# Interface mutations in a minibinder against a phage head-tail adapter protein

The target is the phage head-tail adapter protein from [Ruminococcus] lactaris: MSINRDMKECRLIKEVFTRTTSGVQRRDRKVSGTIQAAIYKKNESKMYGSEVYLQATHTGVTRSRNIKAGDQLESDGVIYLIEDCNPDSRLTNLILKVIENG

The starting design is an 84-residue minibinder: GRILVDIDPEAPSITVIFEDQDMSITLRREDYEPMSEIFDYLFRRLPGVKGATVEELLAALDEDDDDNLDFIVGQAKQIARRLQ

Predicted complex (target, then binder):
């Protein structure tokens, strides 16, 4: 079993901020491209009492460095919010929350 | 800071020890379904290791196996950061 076998293509969705001609800032979400990520459901979170971690539904990992907290991933009709993104190791570790099921 | 790893197939768990922070994070196999196969793989490749550095373990693993260890250590790092 290898994380490399579990890697799958996910659409990367980023927030884009634009300014209208009247000066009002508008927040849009656009597909920025794709990344390879392995995504796994979490079973236990109560022992580690961060509210972000407690509300997370999934964990993930990617080789991509083109991601940050607040970005979203879409895979197989499911949309995950990236709650936290840790690039401190060889792989970027992700804490994810399902925000839309297909 | 120096990071040490205990791999205990009997618990079953992997403990990541952050020496500079006098802190350890224990990841129990039962808490990480469906990722339990990653734990089982590491238990098979690195059975009963105590107090090894991440570098020592990486040297004992094949390139593909390195990513499994890196993921587990990365999980512990994220948890440790959130507890502070």

The site spans the target's N-terminus, a strand surface including Tyr40, Thr59, Val61 and Asn93, and the charged residues Arg63, Asp84 and Arg90. The binder meets it mainly with helix 3, assisted by strand 3, helix 1 and the loop between those two. All structures and binding changes are computed predictions, not measurements.

## 1. D31H

Binder loop residue Asp31 only grazes target Asn43 and Glu44. In the D31H variant, predicted recognition of the target is essentially unchanged. Histidine rests against target Met47 without evident benefit, and the starting design remains the current lead.

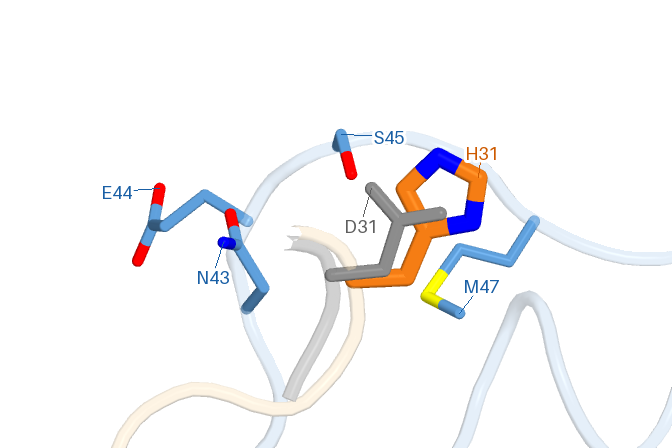
D31H near target Asn43, Glu44, Ser45 and Met47, with the old side chain gray, the new one orange and target residues blue. Dashes in these pictures mark polar contacts in a single prediction; the discussion ignores those that don't recur across predictions.

## 2. E33P+P34G

In the same binder loop, Glu33 brushes target Lys41 and Asn43, and Pro34 brushes that same lysine. Once E33P+P34G is made, the modelled interaction is greatly strengthened, and this variant becomes the current lead.

Pro33 lies against target Lys41, Lys42 and Asn43, while Gly34 forms a backbone-to-backbone hydrogen bond with Lys41. Binder Phe71 also reaches target Gly60. Proline may steady the loop while glycine permits the conformation needed for pairing, although this trial cannot separate their contributions.

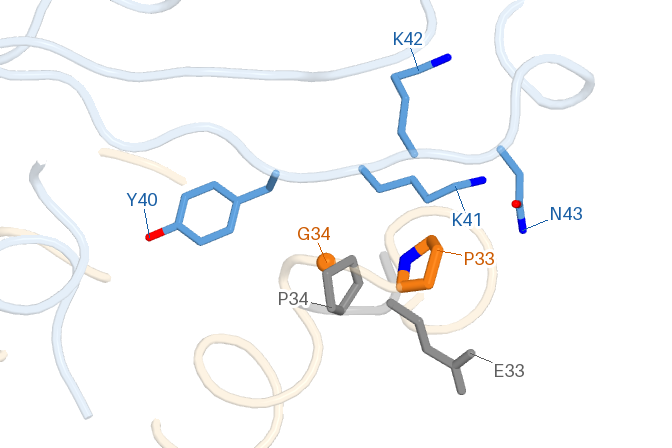
E33P+P34G beside target Tyr40, Lys41, Lys42 and Asn43.

## 3. D31Y

In the current lead, the backbone of binder Asp31 hydrogen-bonds to that of target Asn43. The predicted consequence of D31Y for complex formation is a loss. Tyrosine keeps the bond and adds contact with target Ser45, so the contacts do not explain the decline.

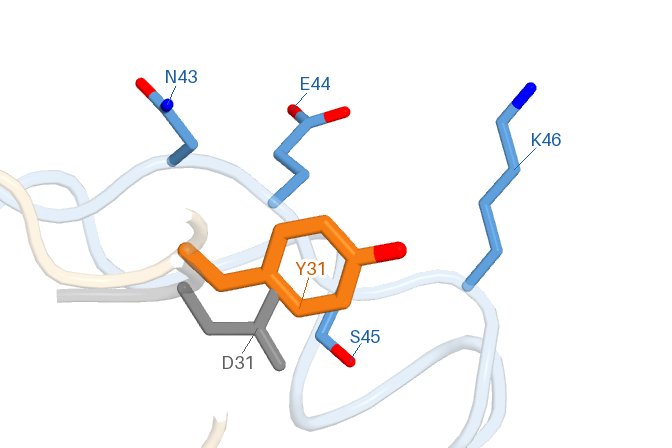
D31Y with target Asn43, Glu44, Ser45 and Lys46.

## 4. G34L

Binder Gly34 pairs with the backbone of target Lys41. With G34L, computed affinity falls far below that of the current lead.

Leucine touches target Tyr40 and Lys41, but the backbone bond disappears. Binder Pro33 loses contact with target Lys41 and Lys42, and binder Asn68 loses its bond to target Met1. The loop probably needs glycine's small size or conformational freedom to sit so close.

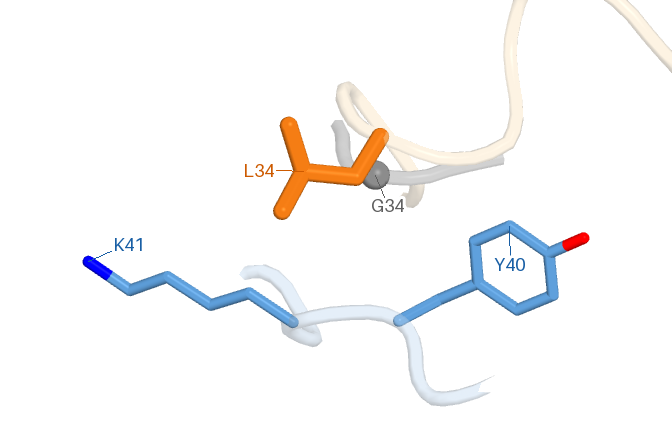
G34L beside target Tyr40 and Lys41.

## 5. E37I

Glu37, in binder helix 1, rests on target Met1. The E37I variant's expected affinity is lower than the current lead's. Isoleucine touches the same methionine, leaving no clear explanation in the contacts, though its beta-branched shape may suit a helix less well.

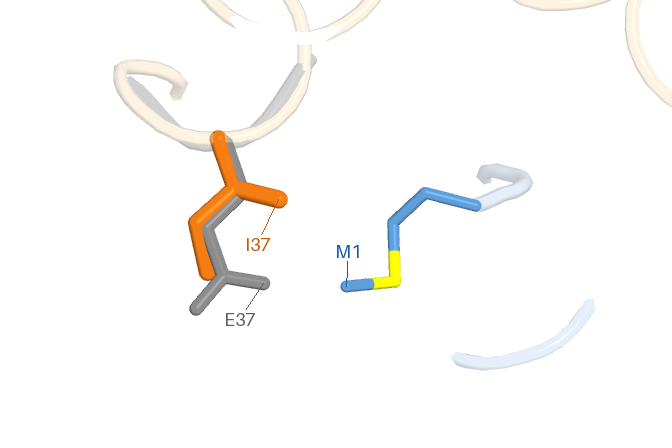
E37I beside target Met1.

## 6. F71Y

Phe71, in binder helix 3, sits against target Ile3, Tyr40, Gly60 and Val61, and its backbone bonds to target Asn93. Predicted binding is diminished by F71Y.

Tyrosine retains these contacts and adds hydrogen bonds to target Thr59 and the Gly60 backbone, while binder Asp67 loses contact with target Ile3. The new bonds may not repay the cost of stripping water from a hydroxyl in this largely nonpolar setting.

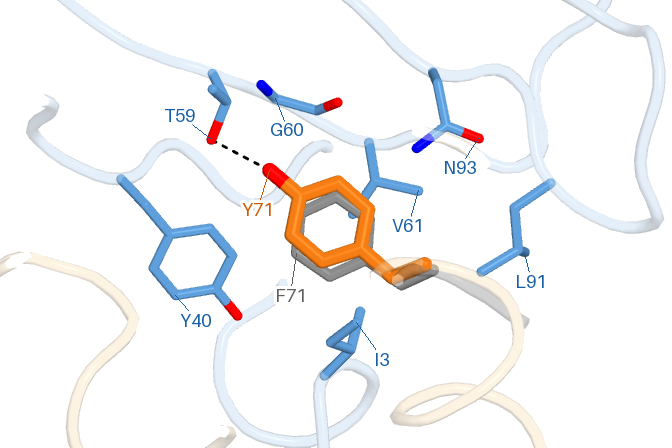
F71Y among target Ile3, Tyr40, Thr59, Gly60, Val61 and Asn93.

## 7. G74K

Gly74, in binder helix 3, makes only marginal contact with target Asn86, Ser89 and Asn93. In the G74K variant, modelled recognition is much poorer.

Lysine meets target Asn93, but binder Asp70 loses its bond to target Ser89, and binder Gln78 its contact with target Asn86. A long side chain likely crowds a spot where the helix approaches the target closely.

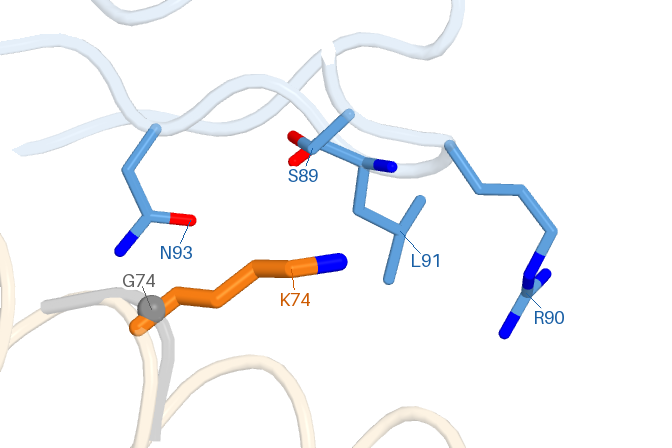
G74K with target Ser89, Arg90, Leu91 and Asn93.

## 8. G74T

G74T places a short, branched side chain at the same binder position, near target Asn86, Ser89 and Asn93. Once it is made, the predicted interaction is undermined.

Threonine bonds to target Asp88 and touches Asn93. Nearby salt bridges appear, but binder Asp70 again loses target Ser89, and binder Gln78 shifts its bond from the backbone of target Asn93 to the side chain. A smaller penalty than lysine's is consistent with limited space.

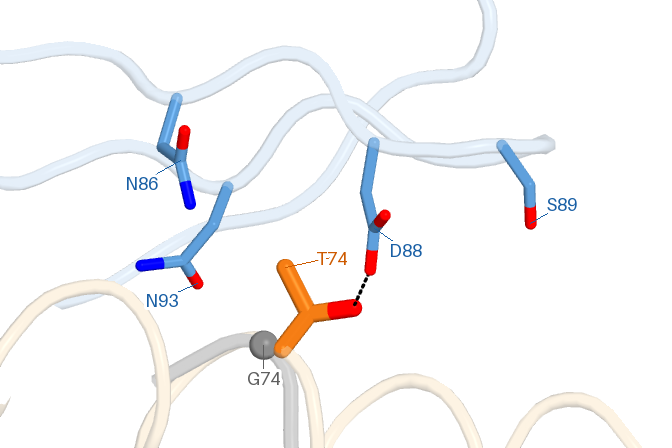
G74T with target Asn86, Asp88, Ser89 and Asn93.

## 9. D31L

D31L replaces binder Asp31, whose backbone pairs with target Asn43, with an aliphatic residue. The computed effect on complex formation is a loss. Leucine preserves the pairing and reaches target Lys46 and Met47, while binder Gln78 loses packing against target Asp84. The cause is unclear, but added side-chain contact has helped none of the position 31 variants.

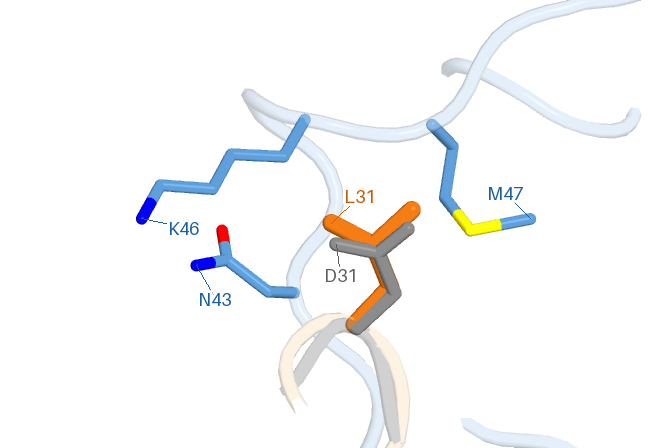
D31L near target Asn43, Lys46 and Met47.

## 10. D67M

Asp67, in binder helix 3, forms salt bridges with target Arg63 and Arg90, bonds to Asn4 and touches Ile3. With D67M, predicted affinity roughly matches that of the current lead, which is retained.

Methionine lies along both target arginines and Leu91, while binder Asp66 and Asp70 gain salt bridges to target Arg90. These neighbors, together with the new packing, may compensate for the missing charge.

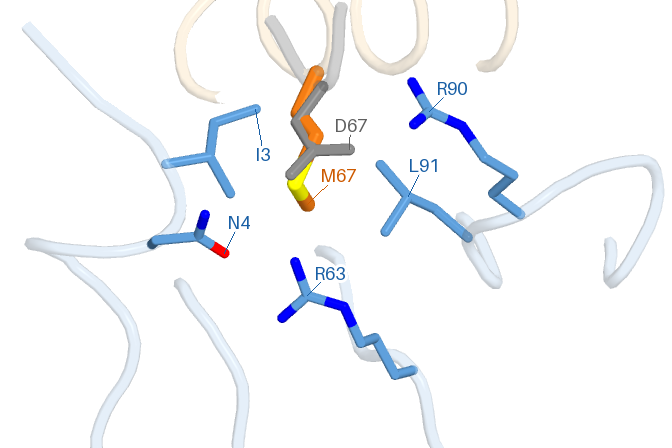
D67M among target Ile3, Asn4, Arg63, Arg90 and Leu91.

## 11. D70E

Asp70, in binder helix 3, hydrogen-bonds to target Ser89 and the backbones of Arg90 and Leu91. The D70E variant's modelled affinity is higher, and the mutation joins the current lead.

Glutamate trades those bonds for a salt bridge with target Arg90, and binder Lys77 gains one with target Asp88. The longer side chain plausibly allows better charge pairing along this edge.

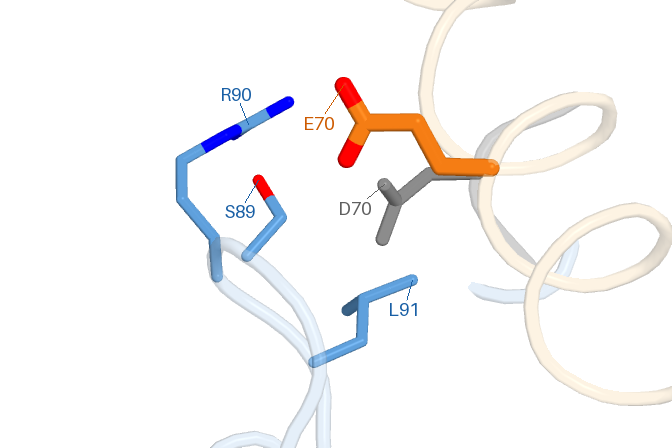
D70E beside target Ser89, Arg90 and Leu91.

## 12. I79L

Ile79, in binder helix 3, contacts target Tyr48 and Tyr53. Predicted binding is largely unaffected by I79L, which is not carried forward. Leucine touches target Met47 and Tyr53, suggesting that the exact hydrophobic shape matters little here.

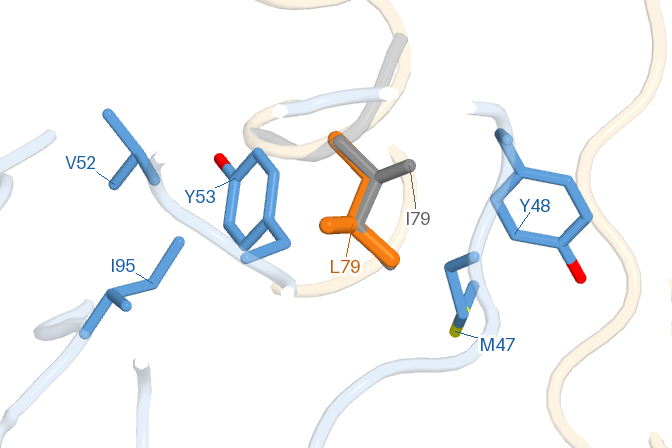
I79L near target Met47, Tyr48, Val52 and Tyr53.

## 13. Q75L

Gln75, in binder helix 3, hydrogen-bonds to target Thr59. In the Q75L variant, computed recognition is better, making it the current lead.

Leucine packs against that threonine instead. Binder Arg81 exchanges its salt bridge with target Asp84 for a hydrogen bond to Asn86, and binder Phe71 loses contact with target Gly60. A nonpolar group is probably cheaper to bury here than an amide, echoing the response to F71Y.

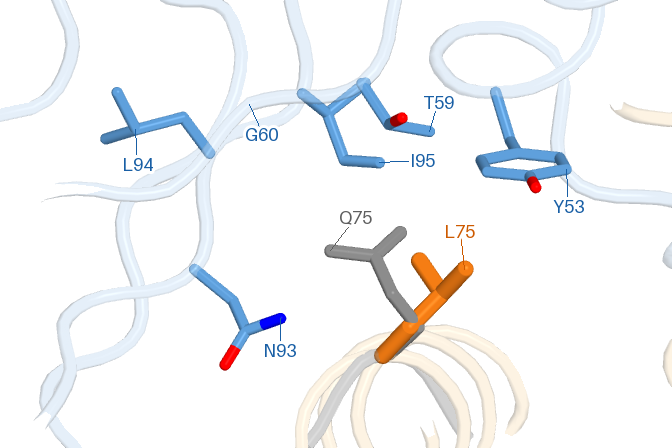
Q75L among target Tyr53, Thr59, Asn93 and Ile95.

## 14. Q78D

Gln78, in binder helix 3, contacts target Asp84, Asn86, Asn93 and Ile95, hydrogen-bonding with Asp84 and the Asn93 backbone. Once Q78D is made, the modelled interaction is weakened.

Aspartate keeps the Asn86 contact but places a negative charge near target Asp84, and binder Leu75 loses contact with target Thr59. Repulsion and shorter reach probably both contribute.

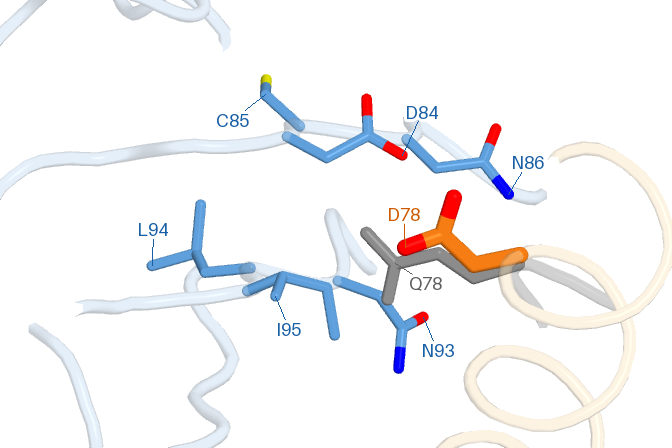
Q78D with target Asp84, Asn86, Asn93 and Ile95.

## 15. Y41R+Q78L

Tyr41, in binder helix 1, rests on target Met1, while binder Gln78 spans the target patch around Asp84 and Ile95. Y41R+Q78L makes little predicted difference to complex formation, and the current lead stands.

Arg41 scarcely reaches target Met1. Leu78 covers glutamine's patch without its hydrogen bonds, and binder Arg81 regains the bridge to target Asp84. Packing may suffice at position 78, but the mutations could also offset each other.

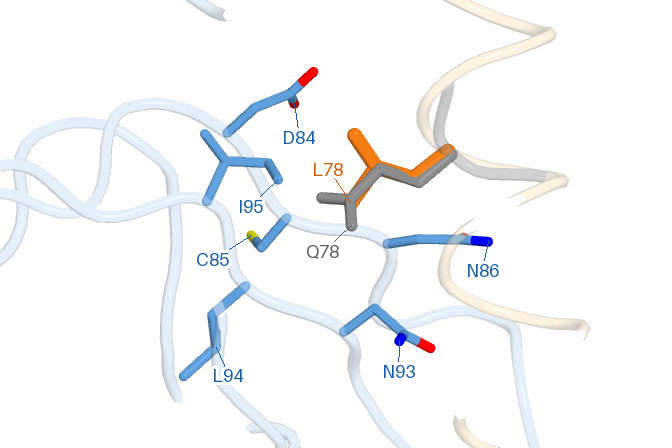
Q78L with target Asp84, Cys85, Asn86, Asn93 and Ile95.

## 16. N68I+I79Y

In binder helix 3, Asn68 bonds to the backbones of target Met1 and Ile3, and Ile79 touches target Tyr53. With N68I+I79Y, expected affinity is about level with the current lead's, and neither mutation is kept.

Ile68 lies against target Met1 and Ser2, and Tyr79 stays on target Tyr53. Binder Asp67 loses its links to target Asn4 and Arg90, but it and binder Asp65 gain bonds to the target's N-terminus. These exchanges may balance, though neither mutation is tested alone.

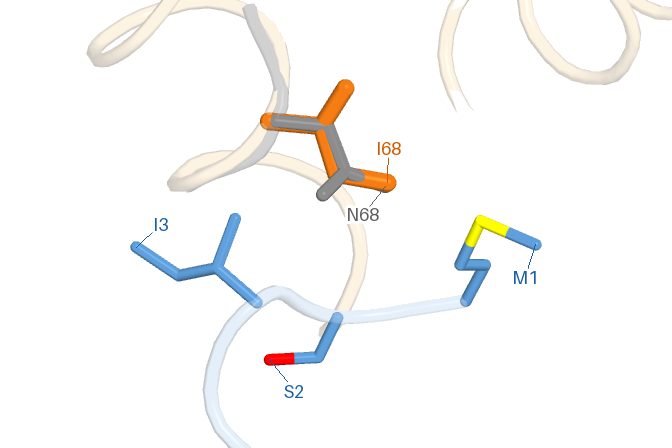
N68I beside target Met1, Ser2 and Ile3.

## The best design and what the target favors

The best design carries E33P+P34G+D70E+Q75L. It is predicted to bind far better than the start, and its interface is modelled with confidence.

Its sequence is: GRILVDIDPEAPSITVIFEDQDMSITLRREDYPGMSEIFDYLFRRLPGVKGATVEELLAALDEDDDDNLEFIVGLAKQIARRLQ

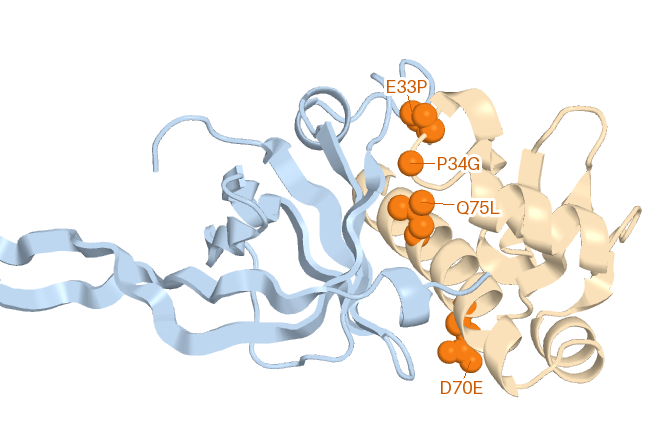
The final complex, with the target pale blue, the binder pale orange and side chains that differ from the start as orange spheres.

The predictions favor a binder loop with Pro33 and Gly34 that pairs its backbone with target Lys41 and Asn43. On binder helix 3, they favor nonpolar Phe71 and Leu75 over the target's strands, with glycine at 74. Around this center, binder Glu70, Lys77 and Arg82 complement target Arg90, Asp88 and Asp84, respectively, and position 78 suits an uncharged side chain with reach, such as glutamine. Binder positions 67 and 79 appear more tolerant.

The models disfavor larger residues in place of binder Gly34 or Gly74, a hydroxyl on Phe71, a short acid at 78, isoleucine at 37, and tyrosine or leucine at 31. Overall, they reward close backbone fit and well-matched chemistry more reliably than added contacts.